# Side-chain edits in a minibinder against XkdM

The target is the phage-like element PBSX protein XkdM from Megamonas.

Target sequence: MIYTMTITTKDGSEVIEIGKLEEDNKDERTAITDIEINIDTIDDNVRNKSNAVLAKIKICGELKDFLTERLMKIFKWSCEYDEEKWYRTIEIEVKTSNGKVIRTYIFTDVFVVDYKEIYKADGKNAESSRFELYLTQKENNLNKIDTFN

Starting binder: GKERAFPWREFIIVLDREASDEEAKEIINSFLERYGGAEPEPQENSFDFDPPIIEARASLNPLPDGSSELILRLRPIALN

Structure prediction before any mutation:
Amino acid sequence: MIYTMTITTKDGSEVIEIGKLEEDNKDERTAITDIEINIDTIDDNVRNKSNAVLAKIKICGELKDFLTERLMKIFKWSCEYDEEKWYRTIEIEVKTSNGKVIRTYIFTDVFVVDYKEIYKADGKNAESSRFELYLTQKENNLNKIDTFN
Amino acid sequence: GKERAFPWREFIIVLDREASDEEAKEIINSFLERYGGAEPEPQENSFDFDPPIIEARASLNPLPDGSSELILRLRPIALN
Repeated sequence: MIYTMTITTKDGSEVIEIGKLEEDNKDERTAITDIEINIDTIDDNVRNKSNAVLAKIKICGELKDFLTERLMKIFKWSCEYDEEKWYRTIEIEVKTSNGKVIRTYIFTDVFVVDYKEIYKADGKNAESSRFELYLTQKENNLNKIDTFN
Repeated sequence: GKERAFPWREFIIVLDREASDEEAKEIINSFLERYGGAEPEPQENSFDFDPPIIEARASLNPLPDGSSELILRLRPIALN
């Protein structure tokens, strides 16, 4: 499977793309190694007036030199406090090795829960060096009175 | 809405050997240069956006197999 990810600010002022640049660099299309998407429904948290998390997304990828600038932007996003830049739209494409799109996900109002980079000094296995990006979607559509006592 | 707090972000560097404090400092400085950090000197009540001012904390931990682990935590400096 090949993954592409596009991260866009609300006003469109910053766009971060990973996995799309096949004609420029063949390693780009395998830069994202794993994506996990979990969609949780919050059933009873309306009583506590807490927002439910709609989607939790984990993205893992390689620590390659050609990604450095984009990973710097992701790190800065993970530390962002400006609401115009804190919540972003995430588009994920899942493709076959031949480039056929199997599935597209679009998540609005996504923010960073955590960002990590892990560097392994044993150069025999550079694939074990990775970044990990943990994202959560802001709750935006749960009925606050759907819980019954 | 995110509360006004700068969370720490972790960078974990596993070395095949025990590292000296000098080697750890060199690694830390390379990360500060990469992520646009100035030297970790806080400016009182100022927010420097470009280059950003980055706070850093680090621990260097030997591991049982003779390797070592440098855990570097970075965040923007809060300006109030």

Nothing here is measured in the laboratory: every structure and every outcome is a computational prediction.

## Step 1. Position 9

Changing arginine 9 to lysine is predicted to decrease the binder's affinity. From the first strand, Arg9 lies against the target's Phe75 and Ser78, hydrogen-bonds to Ser78 and the Val113 backbone, and forms a salt bridge with Asp114. The variant cannot be placed reliably. Since lysine keeps the positive charge, the side chain's shape and hydrogen-bonding geometry probably matter more than charge alone.

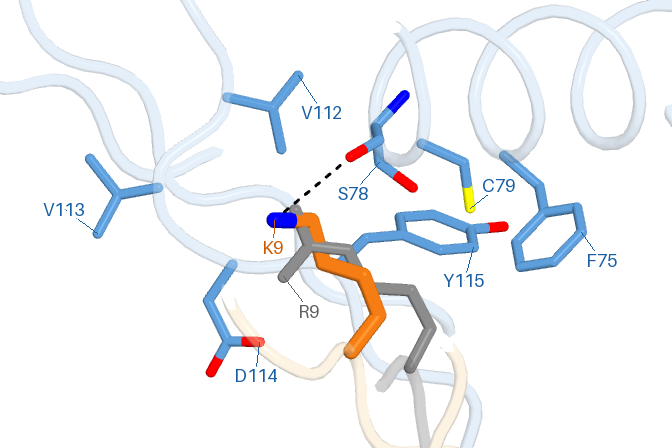
Arginine 9 to lysine, with the old side chain in gray, the new one in orange and target residues, including Phe75, Ser78 and Asp114, in blue. Throughout, dashed lines are the polar contacts of just the one model drawn; the description keeps to bonds found in a majority of the models.

## Step 2. Positions 6 and 11

For phenylalanine 6 to aspartate with phenylalanine 11 to tyrosine, predicted affinity is severely compromised. The binder's Phe6, in a loop, rests on the target's Tyr81, while Phe11, in the first strand, meets the target's Phe75, Tyr115 and Glu117. No dependable binding arrangement emerges. Both edits bring polar groups to largely aromatic contacts, and either could be responsible.

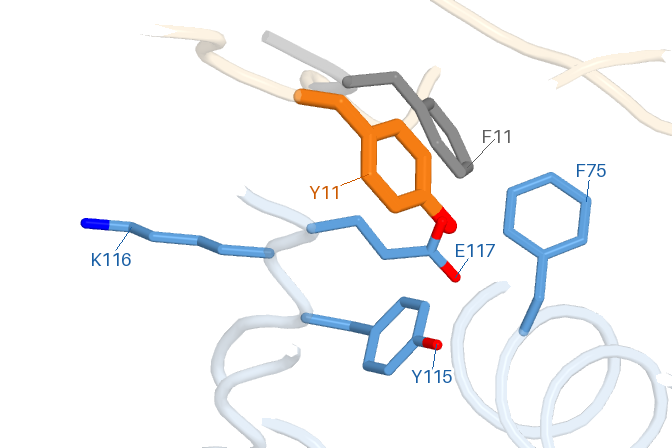
Phenylalanine 11 to tyrosine, beside the target's Phe75, Tyr115 and Glu117.

## Step 3. Position 11

Given phenylalanine 11 to tyrosine alone, the variant is expected to fall short of the running best. Its placement is again uncertain, but the added hydroxyl may lack room or a hydrogen-bond partner among the target's Phe75, Tyr115 and Glu117. The loss is smaller than in step 2, suggesting that the binder's Asp6 carries a further cost.

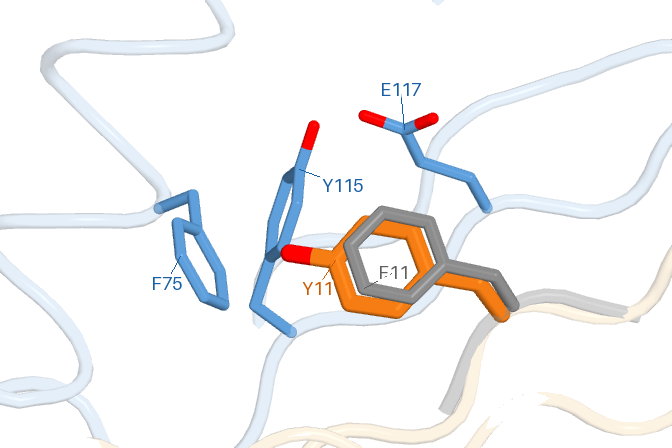
Phenylalanine 11 to tyrosine, with the variant laid onto the earlier design's pose near the target's Phe75, Tyr115 and Glu117.

## Step 4. Position 31

Introducing the edit phenylalanine 31 to tyrosine lowers the computed affinity. Phe31 projects from the binder's first helix onto the target's Tyr119. The variant has no trustworthy pose to inspect, although the cost of burying a hydroxyl in a nonpolar contact is a plausible cause.

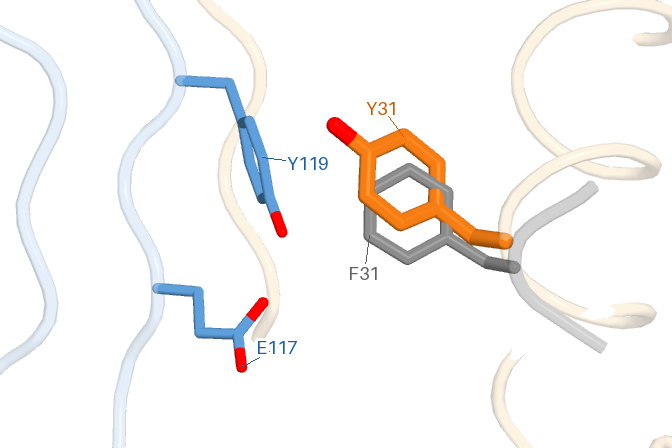
Phenylalanine 31 to tyrosine, near the target's Glu117 and Tyr119.

## Step 5. Position 12

With isoleucine 12 to leucine, predicted affinity is essentially unaltered. Both residues form backbone hydrogen bonds with the target's Glu117 and Tyr119 and lean against its Ile118. The binder's Arg9 also gains contact with the target's Tyr115. Strand pairing uses the main chain, which may explain why a similar aliphatic side chain serves equally well. The starting design remains the running best.

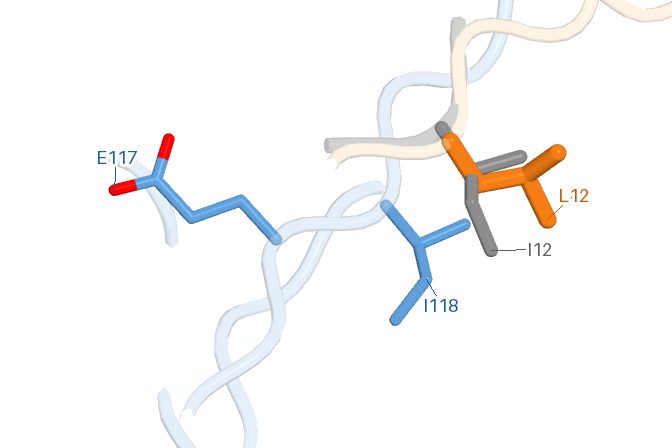
Isoleucine 12 to leucine, alongside the target's Glu117 and Ile118.

## Step 6. Positions 11 and 16

Given phenylalanine 11 to glutamine and aspartate 16 to glutamate, the variant is expected to bind less well than the running best. Glutamine removes the ring that meets the target's Phe75 and Tyr115, and glutamate lengthens an acidic loop residue that touches the target's Ala121. The resulting complex is too uncertain to interpret. The loss is consistent with position 11 preferring a nonpolar ring, but the edits cannot be separated.

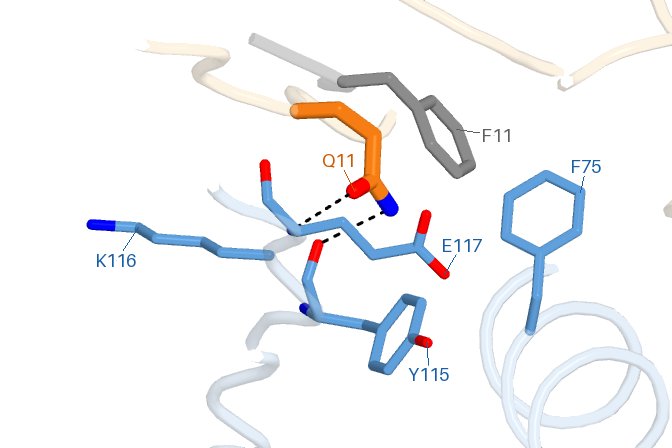
Phenylalanine 11 to glutamine, among the target's Phe75, Tyr115 and Glu117.

## Step 7. Position 13

Introducing isoleucine 13 to phenylalanine increases the predicted affinity. Old and new side chains both reach from the first strand to the target's Tyr119, and the broader ring may cover that tyrosine more fully. The gain comes even though the binder's Tyr35 loses its hydrogen bond to the target's Glu117. This variant becomes the running best.

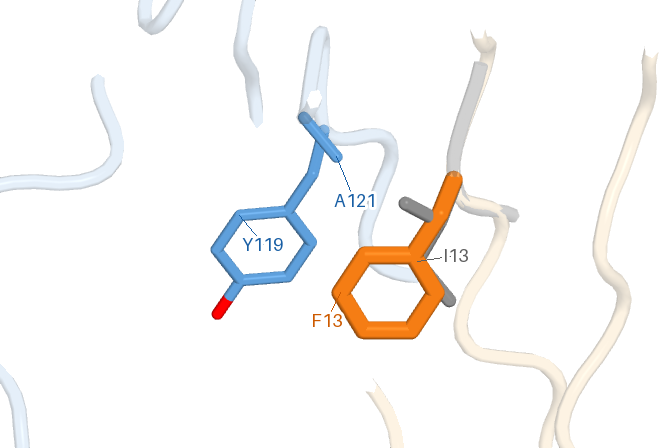
Isoleucine 13 to phenylalanine, next to the target's Tyr119 and Ala121.

## Step 8. Positions 9 and 15

For arginine 9 to glutamate with leucine 15 to glutamine, computed affinity is heavily compromised. The binder's Leu15 only grazes the target's Ala121, whereas Arg9 makes a network of contacts. No reliable pose is found. Glutamate has no side-chain hydrogen-bond donor and could repel the target's Asp114, making it the likelier culprit, though Gln15 may contribute.

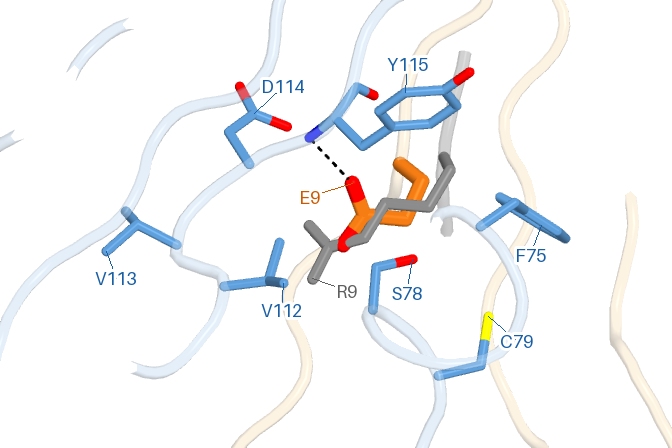
Arginine 9 to glutamate, near the target's Phe75, Ser78 and Asp114.

## Step 9. Position 15

Given leucine 15 to phenylalanine, the variant is expected to roughly equal the running best. A glancing contact with the target's Ala121 becomes a fuller one, and the binder's Arg17 gains a salt bridge to the target's Asp122. These additions at the end of the paired strands seem to count for little, and the edit is not kept.

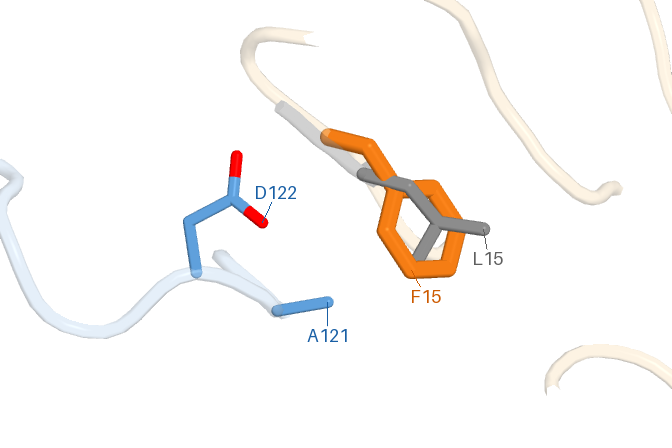
Leucine 15 to phenylalanine, by the target's Ala121 and Asp122.

## Step 10. Positions 10 and 34

Introducing glutamate 10 to alanine together with arginine 34 to glutamate decreases the modelled affinity. Ala10 preserves the backbone hydrogen bond to the target's Glu117. In the binder's helix, however, Arg34 lies against the target's Met72, and Glu34 makes no lasting contact with the target. This points toward position 34, without isolating it.

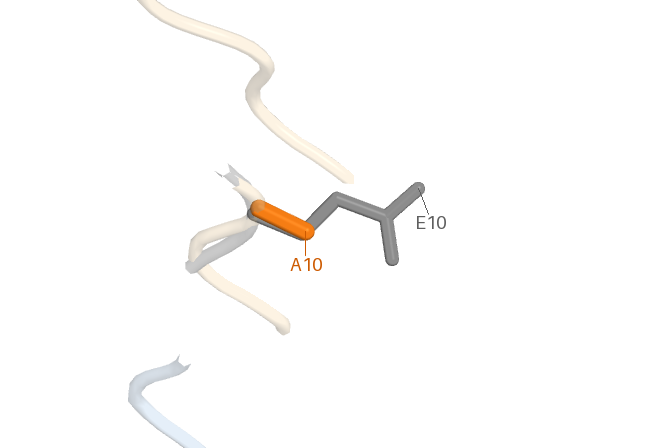
Glutamate 10 to alanine, with no target residue close enough to be drawn.

## Step 11. Position 9

With arginine 9 to leucine, predicted affinity is sharply compromised. Leucine could in principle still touch the target's Phe75, but its side chain cannot replace arginine's hydrogen bonds, and the binder is no longer placed with confidence. This site appears to need a polar tip as well as a nonpolar stem.

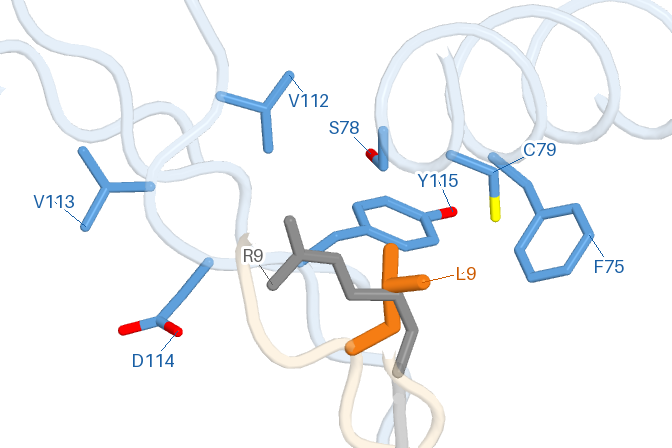
Arginine 9 to leucine, near the target's Phe75, Ser78 and Asp114.

## Step 12. Position 52

Given proline 52 to leucine, the variant is expected to surpass the running best. Pro52, in the binder's third strand, has no stable target contact, while Leu52 brushes the target's helical Lys76 and Cys79. The binder's nearby Asp50 also gains a backbone hydrogen bond to that lysine. Because leucine's own contacts are light, part of the benefit may come from relieving proline's constraint on the backbone. The edit is carried forward.

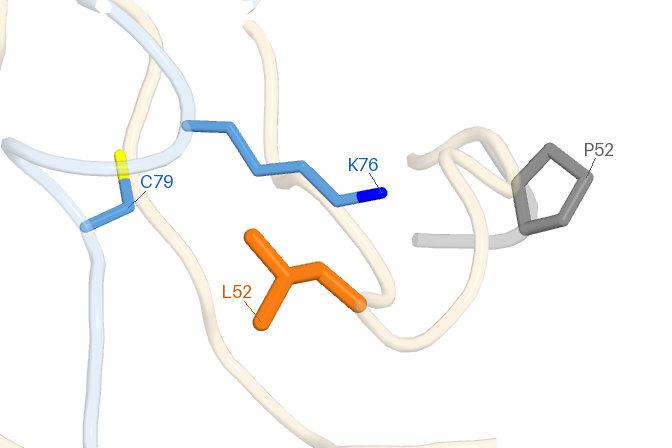
Proline 52 to leucine, with the old binder laid onto the new pose beside the target's Lys76 and Cys79.

## Step 13. Positions 31 and 50

Introducing phenylalanine 31 to methionine and aspartate 50 to leucine greatly decreases the predicted affinity. Met31 still reaches the target's Tyr119, but Leu50 loses the backbone hydrogen bond to the target's Lys76. The binder's Phe49 and Leu79 part from the target's Phe75 and Tyr81, respectively, although binder Tyr35 regains its bond to target Glu117. Either the missing ring or the altered loop could unsettle the fit.

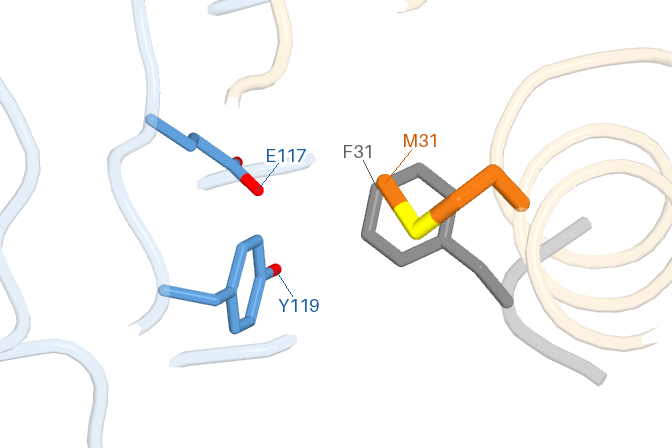
Phenylalanine 31 to methionine, near the target's Glu117 and Tyr119.

## Step 14. Positions 9 and 49

For arginine 9 to glutamine with phenylalanine 49 to tryptophan, predicted affinity is improved. Gln9 gives up the bonds to the target's Ser78, Val113 and Asp114, but stays against Phe75, contacts Tyr115 and hydrogen-bonds to the Tyr115 backbone. In the second strand, Trp49 meets the same target residues as phenylalanine (Met72, Phe75 and Lys76) with a larger ring. The binder's Leu52 settles against target Lys76, while binder Ile54 leaves target Phe75.

Neither edit can be credited alone, but the salt bridge is evidently dispensable in this combination. Glutamine's amide may offer a well-placed hydrogen bond that lysine, glutamate and leucine cannot. Both edits enter the running best.

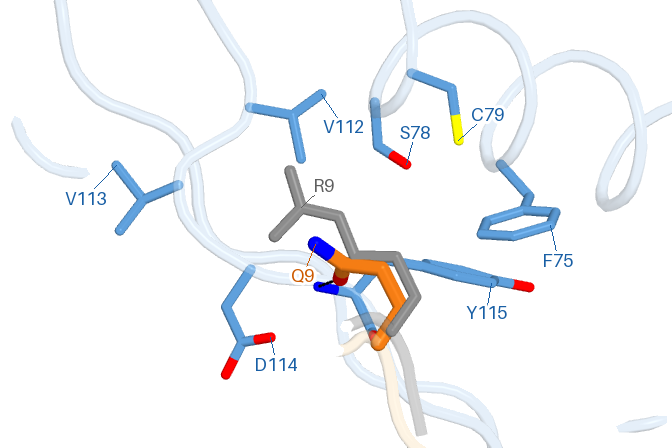
Arginine 9 to glutamine, among the target's Phe75, Ser78, Asp114 and Tyr115.

## Step 15. Position 16

Given aspartate 16 to glutamate, the variant is expected to fall far short of the running best. The longer side chain makes fuller contact with the target's Ala121 but brings its negative charge close to the target's Asp122. Repulsion may shift the binder, whose Arg34 and Leu52 lose contact with the target's Met72 and Lys76, respectively. The same edit may therefore contribute to the loss in step 6.

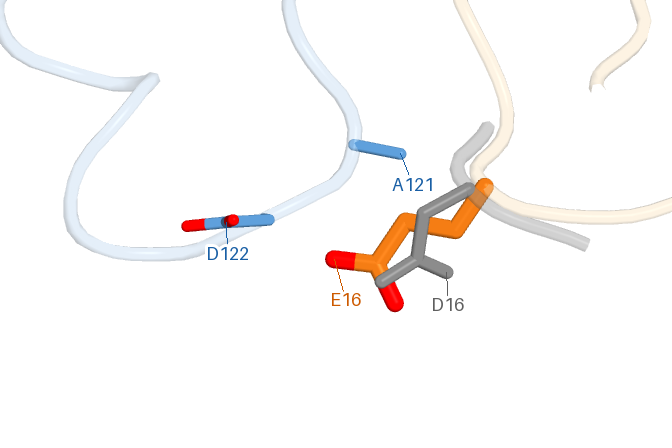
Aspartate 16 to glutamate, by the target's Ala121 and Asp122.

## Step 16. Positions 4 and 6

Introducing arginine 4 to tryptophan and phenylalanine 6 to methionine markedly decreases the computed affinity. Beforehand, Arg4 rests on the target's Trp86, and Phe6 on its Cys79, Glu80 and Tyr81. The loop residues then trade partners, Trp4 taking Tyr81 and Met6 taking Trp86. Binder Tyr35 recovers its bond to target Glu117, but binder Arg34 leaves target Met72, and binder Asp50 and Leu52 leave target Lys76. The rearranged loop seems to disturb the wider interface, with neither edit singled out.

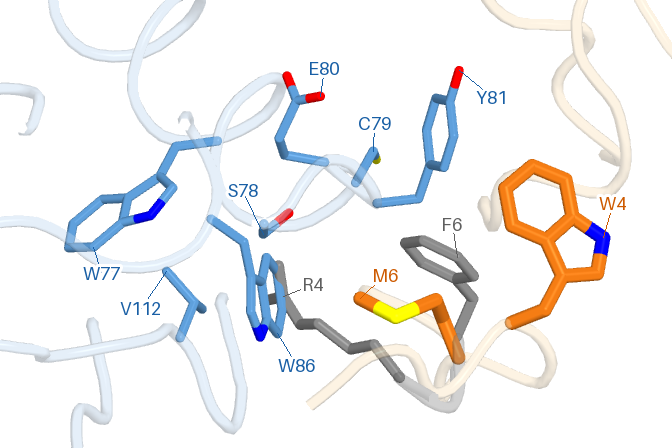
Phenylalanine 6 to methionine and arginine 4 to tryptophan, near the target's Cys79, Glu80, Tyr81 and Trp86.

## The resulting design and the target's preferences

The best design overall comes from step 14 and combines arginine 9 to glutamine, isoleucine 13 to phenylalanine, phenylalanine 49 to tryptophan and proline 52 to leucine. Its interface is modelled with confidence, and it is predicted to bind far better than the starting design.

Final binder: GKERAFPWQEFIFVLDREASDEEAKEIINSFLERYGGAEPEPQENSFDWDPLIIEARASLNPLPDGSSELILRLRPIALN

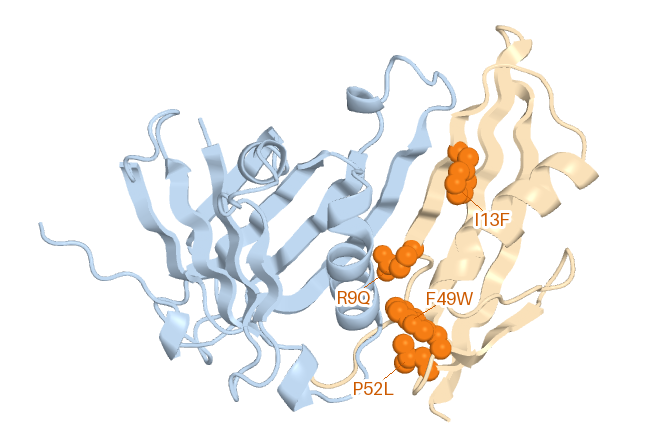
The final complex, with the target in pale blue, the binder in pale orange and the side chains that differ from the start as orange spheres.

The predictions favor a binder that pairs a strand, through the backbone of positions 10, 12 and 14, with the target's Glu117, Tyr119 and Ala121. Around that strand they favor phenylalanine at 11, against the target's Phe75 and Tyr115, and at 13 and 31, against its Tyr119. Position 12 accepts isoleucine or leucine, and position 15 leucine or phenylalanine. Position 9 appears to need a suitably shaped hydrogen-bond donor: arginine, or glutamine when accompanied by Trp49.

On the target's helix, the favored binder covers Met72, Phe75, Lys76 and Cys79 with aromatic residues at 35 and 49 and leucine at 52. It also retains Arg4, Phe6, Arg34 and Asp50, although these are changed only in paired edits. In the final model, the binder's Arg34 bonds to the target's Glu117 and Tyr119, and the binder's fourth strand adds contacts with the target's Phe75, Cys79 and Tyr81.

The predictions disfavor added hydroxyls at binder positions 11 and 31, lysine or leucine (and probably glutamate) at 9, and a longer acidic side chain at 16, where it approaches the target's Asp122.